Client: The target is dinitrogenase iron-molybdenum cofactor biosynthesis protein.

Target sequence: MKIAVAMENGNVCEHFGHAPAYVIYTVKEGNIVSKEGLTNPGHTPGFLPKWMSGMGIDVIIAGGMGPRAVELFKEQGVTPIIGAKGPVEEVVQKYCEGSLQTGQSTCNHH

Starting nanobody sequence: QVQLVESGGALVQPGGSLRLSCAASGFTGPIIKMRWYRQAPGKEREWVAGIAWRSGATSYEDSVKGRFTISRDDARNTVYLQMNSLKPEDTAVYYCAAVSPNPANPDYLLEYWGQGTQVTVSS

In silico complex, binder last:
């Protein structure tokens, strides 16, 4: 399984399509086995979902993504995970453990 | 219970053709994509081809592009691999895999595997 994360300065980027880079994690049996950094190749309509699908990416993690991009990823068989924050490796580790909850905060108050 | 059952593996001559099938059953959630992998003796399992279930979009490993075609029968949850212009290097056990959300945690994807079918290309 390959997991891409939109990254800026080591953290999950808020804007999927405008991220300066992506990090591709290869995961086997729930464990990260390698990672590879990629520079964002540009902003053309529909390019990124097809490009990532062509690399065998299964999951794309970002802070935010427009609804058209979400649909294009789903059409390519790439699952978008939105609302993630923080250091990219920690986010990927939580995803691999089944503990990443997107758009949900830990509400231990209120 | 999830099952993936491959069929169609055989012995064929170089230049021959073969069609593999993989029938999927027992999924409680959607199938996101299905894939073919192969493993030759003494080598690591390698990805061969994939199909996104929702759209039918396909992708291929470079060495099989133009020779192999992945397709689906959506109504039967079945994926096919049409293999043409077979070479001795295509000899391997071919595995079907499916990617689907974990029912207990739908944000997490699981991979399910078949038992494999042997393809031998030999004169």
């Amino acid at each position: 399984m390959k997991i891409a994360v939109a990254m800026e300065n080591g953290n999950v980027c808020e804007h999927f399509g405008h991220a300066p880079a992506y990090v591709i994690y290869t995961v086997k049996e729930g464990n990260i086995v390698s990672k590879e950094g990629l520079t964002n190749p540009g902003h053309t309509p529909g390019f990124l979902p097809k490009w990532m699908s062509g690399m065998g990416i299964d999951v794309i993690i970002a802070g935010g993504m427009g609804p058209r991009a979400v649909e294009l990823f789903k059409e390519q068989g790439v699952t978008p995970i939105i609302g993630a924050k923080g250091p990219v490796e920690e986010v990927v580790q939580k995803y691999c453990e089944g503990s990443l909850q997107t758009g949900q905060s830990t509400c231990n108050h209120h | 219970q999830v099952q993936l059952v491959e069929s169609g593996g055989a012995l064929v001559q170089p230049g021959g053709s073969l069609r593999l099938s993989c029938a999927a059953s027992g999924f409680t959630g959607p199938i996101i994509k299905m894939r073919w992998y192969r493993q030759a003796p003494g080598k690591e399992r390698e990805w061969v081809a994939g199909i996104a279930w929702r759209s039918g979009a396909t992708s291929y490993e470079d060495s099989v592009k133009g020779r192999f075609t992945i397709s689906r029968d959506d109504a039967r949850n079945t994926v096919y691999l049409q293999m043409n212009s077979l070479k001795p290097e295509d000899t391997a056990v071919y595995y079907c895999a499916a990617v689907s959300p974990n029912p207990a945690n739908p944000d997490y994807l699981l991979e399910y595997w078949g038992q494999g079918t042997q393809v031998t290309v030999s004169s």

Consultant: Every structure and every effect on binding here is a computer prediction, not a measurement.

Client: Numbering each chain sequentially, what does D107Y do in the binder?

Consultant: Asp107, in CDR3, makes a backbone hydrogen bond to the target's Tyr95. With tyrosine there, predicted binding is essentially unchanged, so the starting sequence remains the working design. The hydrogen bond survives, as a backbone bond can when the side chain changes. The new ring also rests against the target's Ile81, but that brings no evident net gain.

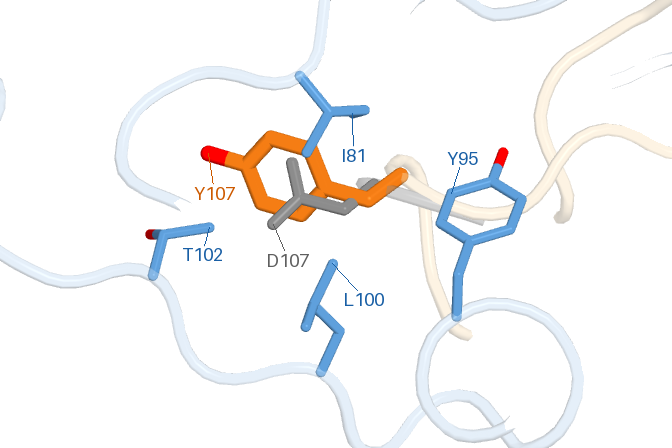
D107Y, with the old side chain in gray, the new one in orange, and target residues Ile81, Tyr95, Leu100 and Thr102 in blue. Only one of the repeated predictions is pictured each time, with dashes for its possible hydrogen bonds; some don't hold up in repeat predictions, and the text doesn't count them.

Client: What about D107P, at the same position?

Consultant: This again replaces the aspartate whose backbone bonds to the target's Tyr95. Computed binding goes up, and D107P enters the working design. Proline keeps that bond and adds no contact at this stage, so the contacts don't explain the gain. Its ring restricts the backbone, which may hold CDR3 in a shape that suits the target.

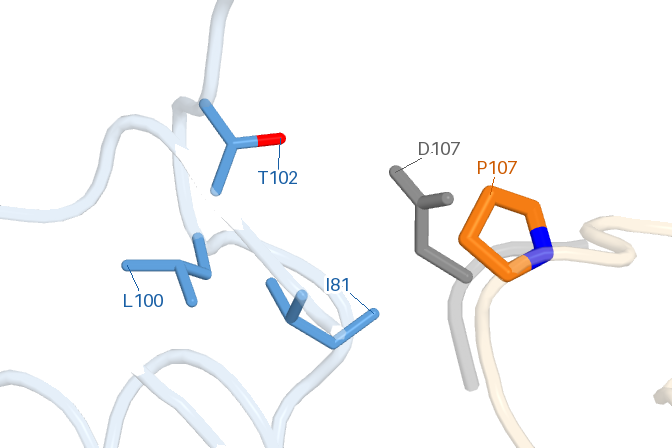
D107P, shown with target residues Ile81, Leu100 and Thr102.

Client: How does R54K+L109N fare?

Consultant: Arg54, in CDR2, forms a salt bridge with the target's Glu71. Leu109, in CDR3, lies against the target's Met1 and Val59 and makes a backbone hydrogen bond to its Tyr95. The variant is predicted to bind worse and is set aside. Its placement on the target is too uncertain to describe new contacts. Putting polar asparagine on a hydrophobic patch is a plausible cause, since lysine at least preserves the charge at 54, but the two effects can't be separated.

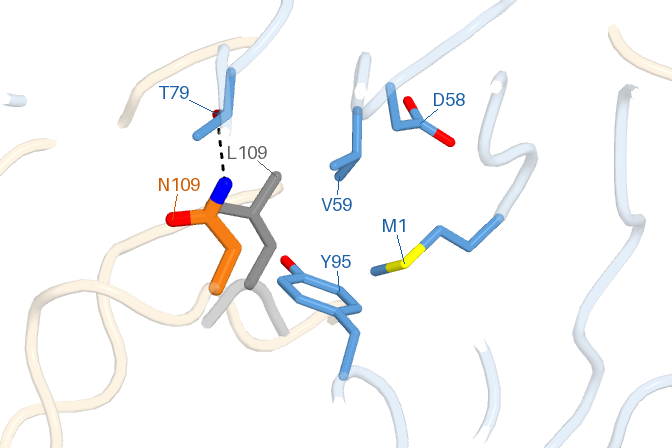
L109N, shown with target residues Met1, Asp58, Val59, Thr79 and Tyr95.

Client: And R54W by itself?

Consultant: This removes the arginine that pairs with the target's Glu71. The variant ranks lower than the working design. Tryptophan leans on the target's Glu75 instead, and the salt bridge is gone. Either the missing charge or a large aromatic ring on this charged helix surface could be responsible.

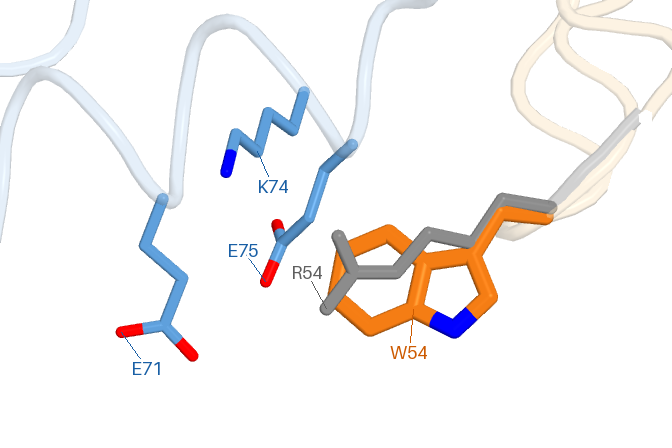
R54W, shown with target residues Glu71, Lys74 and Glu75.

Client: What if the replacement is R54Q?

Consultant: The same salt bridge to the target's Glu71 is at stake. The replacement is predicted to be harmless but no improvement, so Arg54 stays. Glutamine finds no lasting partner on the target, and the binder's Leu109 loses touch with the target's Met1. The salt bridge therefore looks dispensable, which suggests that tryptophan's trouble lies in its bulk or aromatic character.

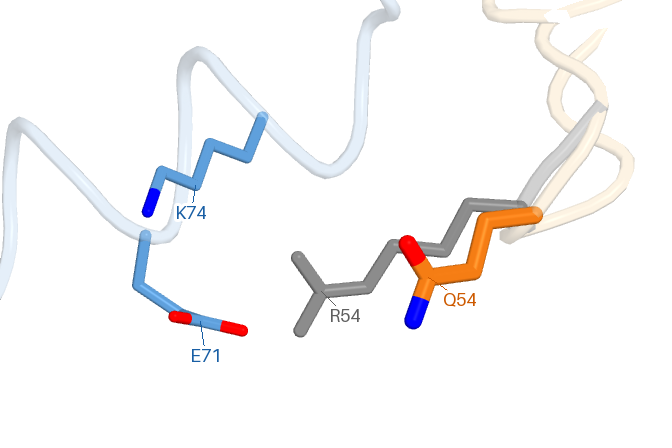
R54Q, shown with target residues Glu71 and Lys74.

Client: How does R54Y compare with the working design?

Consultant: Tyrosine now takes the place of the arginine bridging to the target's Glu71. Predicted binding is reduced, and the replacement is dropped. The ring only grazes the target's Lys74. Taken together, the single replacements suggest that this charged surface accepts a flexible polar side chain more readily than a rigid aromatic one.

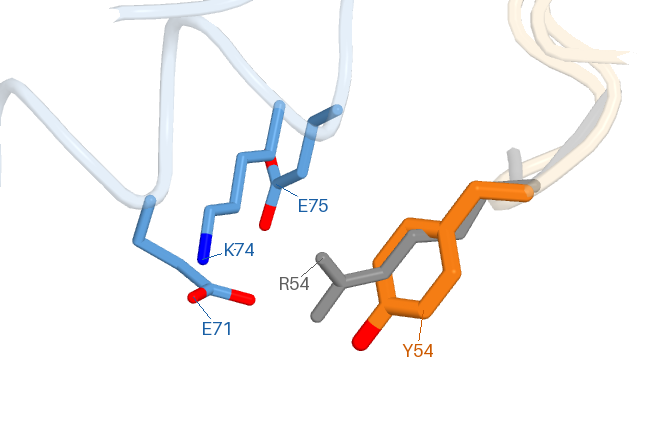
R54Y, shown with target residues Glu71, Lys74 and Glu75.

Client: What happens with Y108L?

Consultant: Tyr108, in CDR3, sits against the target's Tyr95. This variant is predicted to bind better, so the working design now carries D107P+Y108L. Leucine touches both Tyr95 and Cys96 of the target, and the binder's Asn105 gains a hydrogen bond to the backbone of the target's Gly98. A smaller hydrophobic side chain probably fits the end of this target helix more snugly and lets the loop settle.

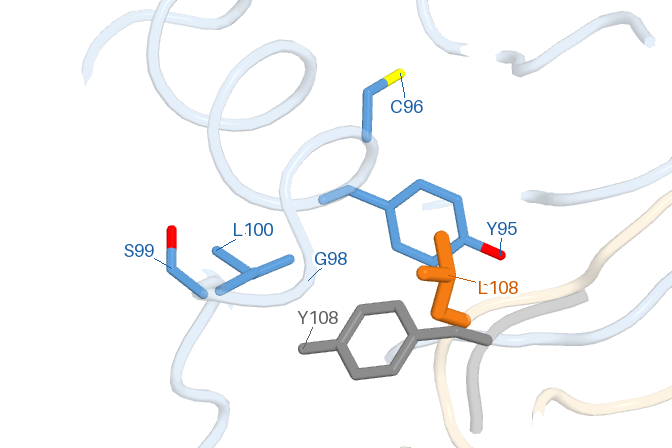
Y108L, shown with target residues Tyr95, Cys96, Gly98, Ser99 and Leu100.

Client: What do the predictions say about S55H+L108I?

Consultant: Ser55, in CDR2, nestles against the target's Glu75 and hydrogen-bonds to its backbone, while Leu108 touches the target's Tyr95 and Cys96. Computed binding goes down sharply, and neither replacement is kept. His55 still touches Glu75 but lacks the hydrogen bond, and the binder's Arg54 loses its salt bridge. Ile108 meets the target's Tyr95 and Gly98, leaving Cys96. Histidine may be too large for serine's close approach, and isoleucine's branch near the backbone may alter the fit. Either could account for the loss.

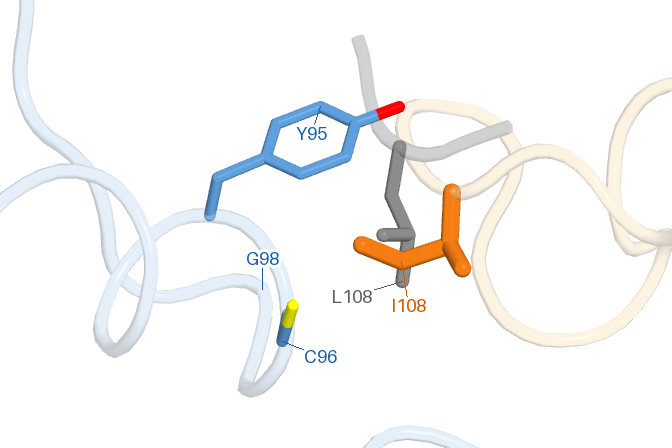
L108I, shown with target residues Tyr95, Cys96 and Gly98.

Client: And R35K+N102R?

Consultant: Arg35, in CDR1, forms a salt bridge with the target's Asp58, whereas Asn102, in CDR3, has no consistent contact with the target. Predicted binding is greatly improved, and both replacements join the working design.

Lys35 keeps the salt bridge, and Arg102 likewise has no regular partner. The visible change is elsewhere: the binder's framework residue Trp47 now lies across the target's Gly54, Met55 and Gly56. Meanwhile the binder's Ile32, Arg54 and Asn105 let go of the target's Gly77, Glu71 and Gly98, respectively. The shorter lysine may let the nanobody shift so that Trp47 reaches a stretch where glycines leave the backbone open to a flat ring. Because the replacements arrive together, neither can take sole credit.

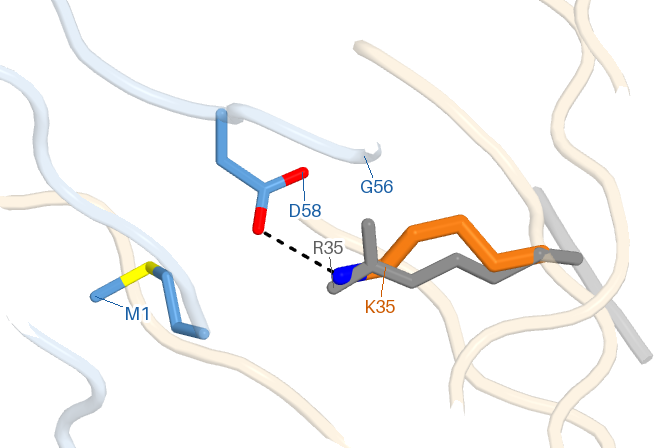
R35K, shown with target residues Met1, Gly56 and Asp58.

Client: What does the charge reversal E111R do?

Consultant: Glu111, in CDR3, touches the target's Met1 and hydrogen-bonds to its backbone, but it also sits near the similarly charged Asp58 of the target. The variant ranks far lower, so Glu111 stays. Arginine still touches Met1, without the hydrogen bond. The binder's Trp47 loses the target's Met55, while Ile32 and Arg54 recover their earlier contacts and Arg54 also meets the target's Lys74. The bond to the start of the target chain seems to matter more than relieving repulsion from Asp58, which already has two binder lysines as partners.

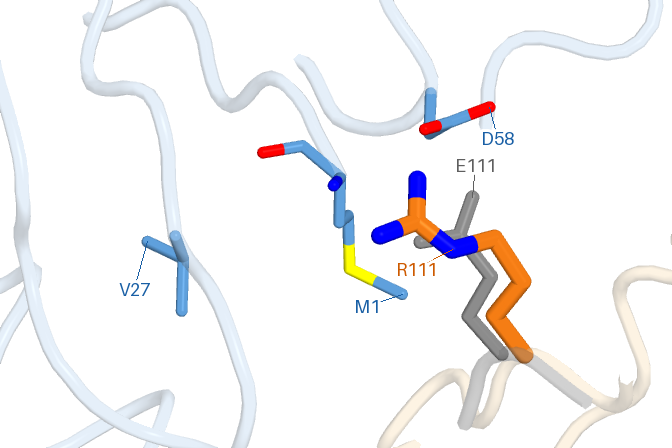
E111R, shown with target residues Met1, Val27 and Asp58.

Client: How about K35R+P107Y?

Consultant: Lys35 pairs with the target's Asp58. Pro107, in the current working design, rests on the target's Ile81 as well as making its backbone bond to Tyr95. The combination is predicted to be very harmful and is discarded. Both new residues keep those contacts, yet the binder's Trp47 comes away from the target's Gly54, Met55 and Gly56, and Ile32 and Arg54 return to their old partners. This looks like a return to the earlier seating even with Arg102 present, which hints at position 35, though losing proline may also cost something.

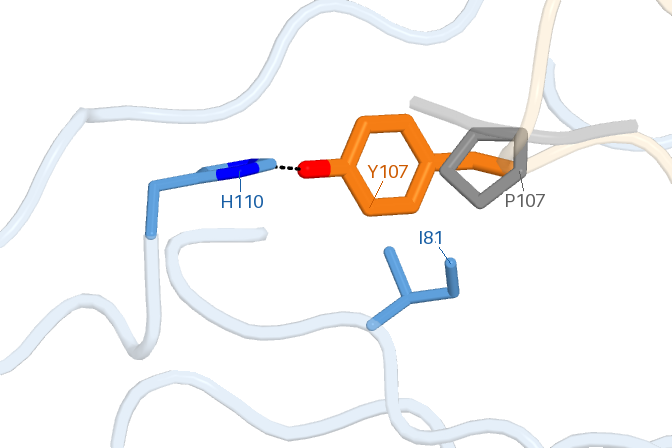
P107Y, shown with target residues Ile81 and His110.

Client: What is the result for K35R+A57I?

Consultant: Alongside the lysine that bridges to the target's Asp58, this changes Ala57 in CDR2, which touches the target's Gln76. It is predicted to bind worse, and the working design stands. Arg35 keeps the salt bridge, Ile57 contacts the target's Glu75 instead of Gln76, and the binder's Ile32 regains the target's Gly77. Trp47 again loses its whole patch, this time with Pro107 in place. That strengthens the inference that arginine at 35 disfavors the Trp47 contact, although isoleucine's share in the outcome is unknown.

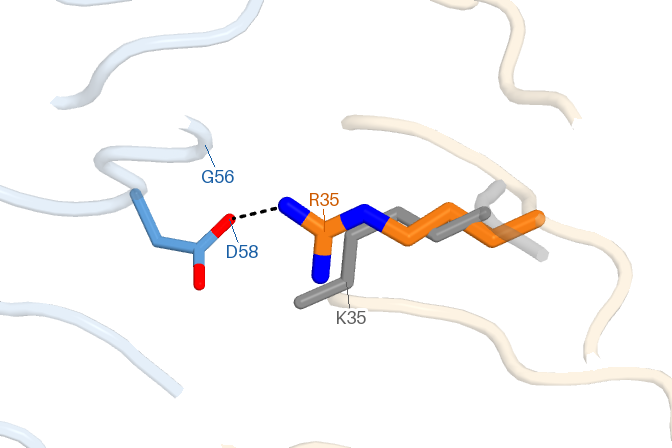
K35R, shown with target residues Gly56 and Asp58.

Client: What about T58Q?

Consultant: The binder's Thr58, in CDR2, only brushes the target's Lys50. Computed binding stays about level, and threonine is retained. Glutamine makes the same faint contact, so this position probably lies at the rim of the interface, where either polar side chain will do.

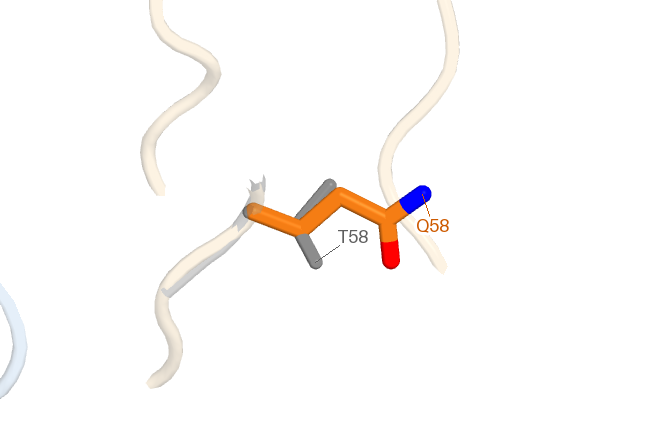
T58Q, with no target residue near enough to be drawn.

Client: How does A52L+A57Q turn out?

Consultant: Both of these CDR2 alanines lie against the target's Gln76. Predicted binding is much reduced, so both stay as they are. Leu52 touches the target's Gln76 and Gly77, Gln57 hydrogen-bonds to Gln76, and the binder's Leu109 picks up the target's Asp58. However, the binder's Ser55 loses both its hydrogen bond and its packing with the target's Glu75, and Pro106 parts from the target's Leu100. One or both larger side chains may wedge CDR2 out of position, making new contacts at the expense of existing ones.

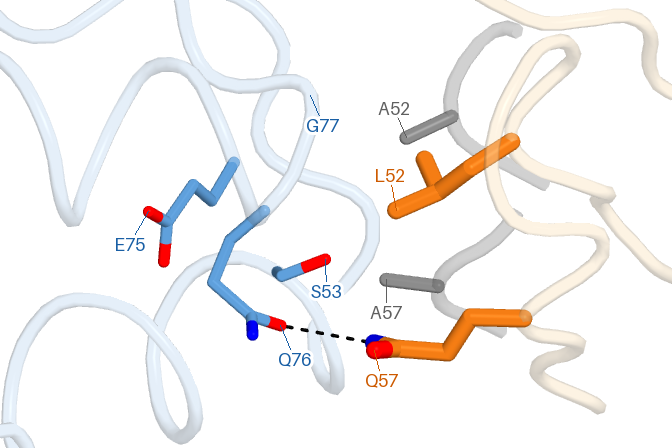
A52L+A57Q, shown with target residues Ser53, Glu75, Gln76 and Gly77.

Client: And V99N+P106L?

Consultant: Both are in CDR3, where Val99 skims the target's Asp58 and Pro106 sits on its Ile81, Leu100 and Thr102. The variant ranks about the same and isn't adopted. Asn99 lightly touches the target's Met1 and Asp58, Leu106 holds no stable contact, and the binder's Leu109 trades the target's Thr79 for Met1. The contacts don't readily explain why losing the proline's packing costs so little; it may be dispensable, or offset by the other changes.

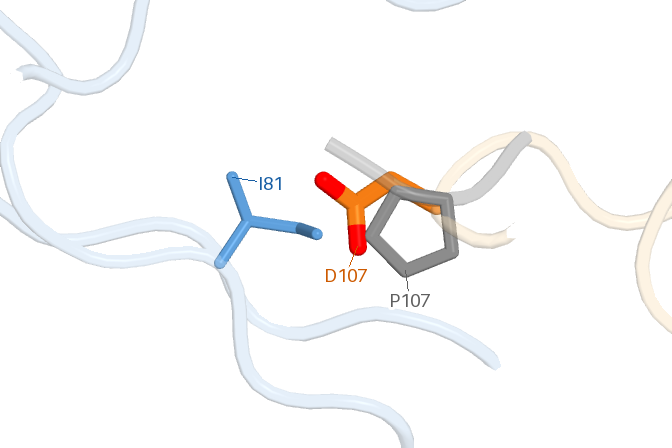
P107D, shown with target residue Ile81.

Client: What comes of K35R+P107D?

Consultant: Lys35 bridges to the target's Asp58, and Pro107 touches its Ile81 and bonds through the backbone to its Tyr95. Restoring both starting residues sends computed binding down steeply, so the working design is kept. Arg35 and Asp107 preserve those contacts, but the binder's Trp47 once more leaves its patch as Ile32 and Arg54 resume their earlier pairings. Every variant that restores Arg35 loses that patch, though each carries a second replacement. Here a more flexible CDR3 may add to the cost.

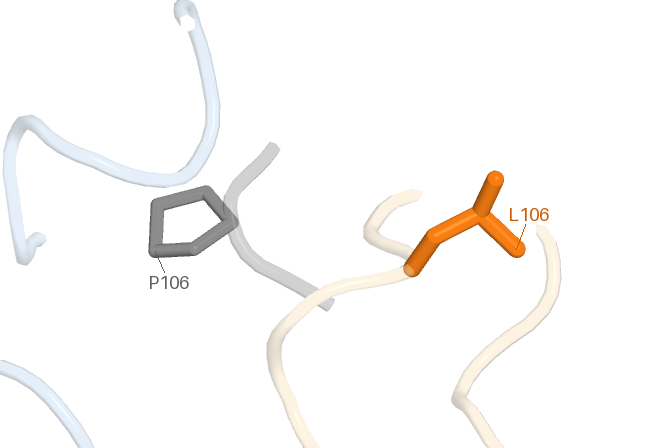
P106L, with the old binder laid onto the new pose and no target residue near enough to be drawn.

Client: What does K33I+A52N do?

Consultant: Lys33, in CDR1, forms a salt bridge with the target's Asp58, hydrogen-bonds to the backbone of its Ile57 and Gly77, and lies against Gly77. Ala52 touches the target's Gln76. The variant is predicted to bind far worse and is rejected. Ile33 scarcely reaches Asp58 and Gly77. Asn52 hydrogen-bonds to the backbone of the target's Lys74 and Glu75 and touches Gln76 and Gly77, while the binder's Ser55 stops packing against Glu75. Losing the lysine's charged tip is the likeliest cause, although crowding at 52 could contribute.

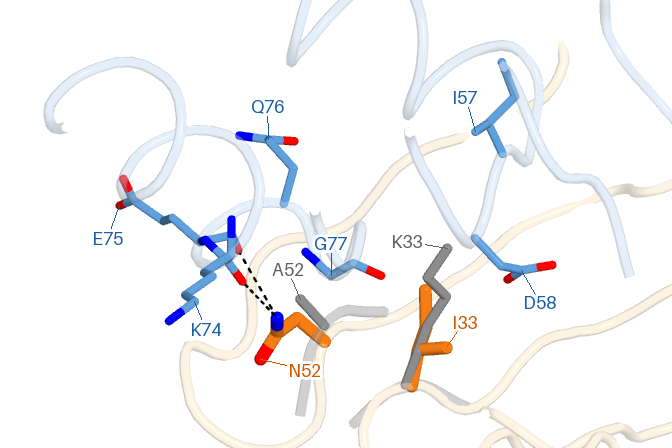
K33I+A52N, shown with target residues Ile57, Asp58, Lys74, Glu75, Gln76 and Gly77.

Client: Which design is best overall?

Consultant: The working design with R35K+N102R+D107P+Y108L ranks far higher than the start, and its interface is predicted with confidence.

Final sequence: QVQLVESGGALVQPGGSLRLSCAASGFTGPIIKMKWYRQAPGKEREWVAGIAWRSGATSYEDSVKGRFTISRDDARNTVYLQMNSLKPEDTAVYYCAAVSPRPANPPLLLEYWGQGTQVTVSS

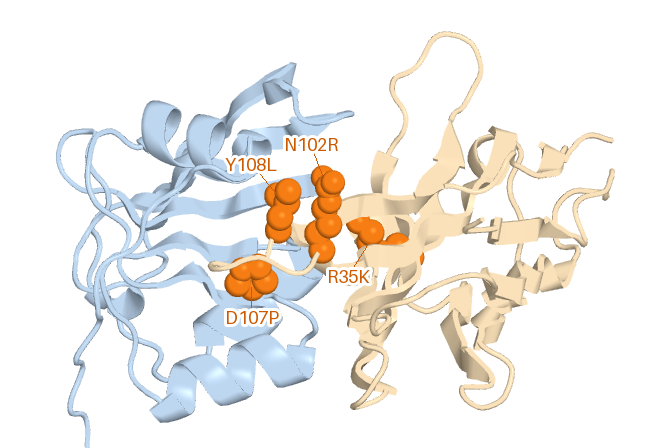
The whole final complex, with the target in pale blue, the binder in pale orange and the side chains that differ from the start as orange spheres.

Client: What does this target want from a binder?

Consultant: The predictions favor lysines at binder positions 33 and 35, both paired with the target's Asp58, and Trp47 lying across the target's Gly54 to Gly56. In CDR2, they favor small residues, with Ala52, Ser55 and Ala57 close against the target's Glu75 and Gln76. In CDR3, they favor proline at 107 and leucines at 108 and 109 on the hydrophobic surface around the target's Val59, Ile81 and Tyr95, plus Glu111 bonding to the backbone of its Met1. Single replacements support the choices at 107, 108 and 111; the others rest on paired replacements or modelled contacts.

The predictions argue against tryptophan or tyrosine at 54 and arginine at 111. Less certainly, they also disfavor arginine at 35, isoleucine at 33, a polar residue at 109 and added bulk at the small CDR2 positions.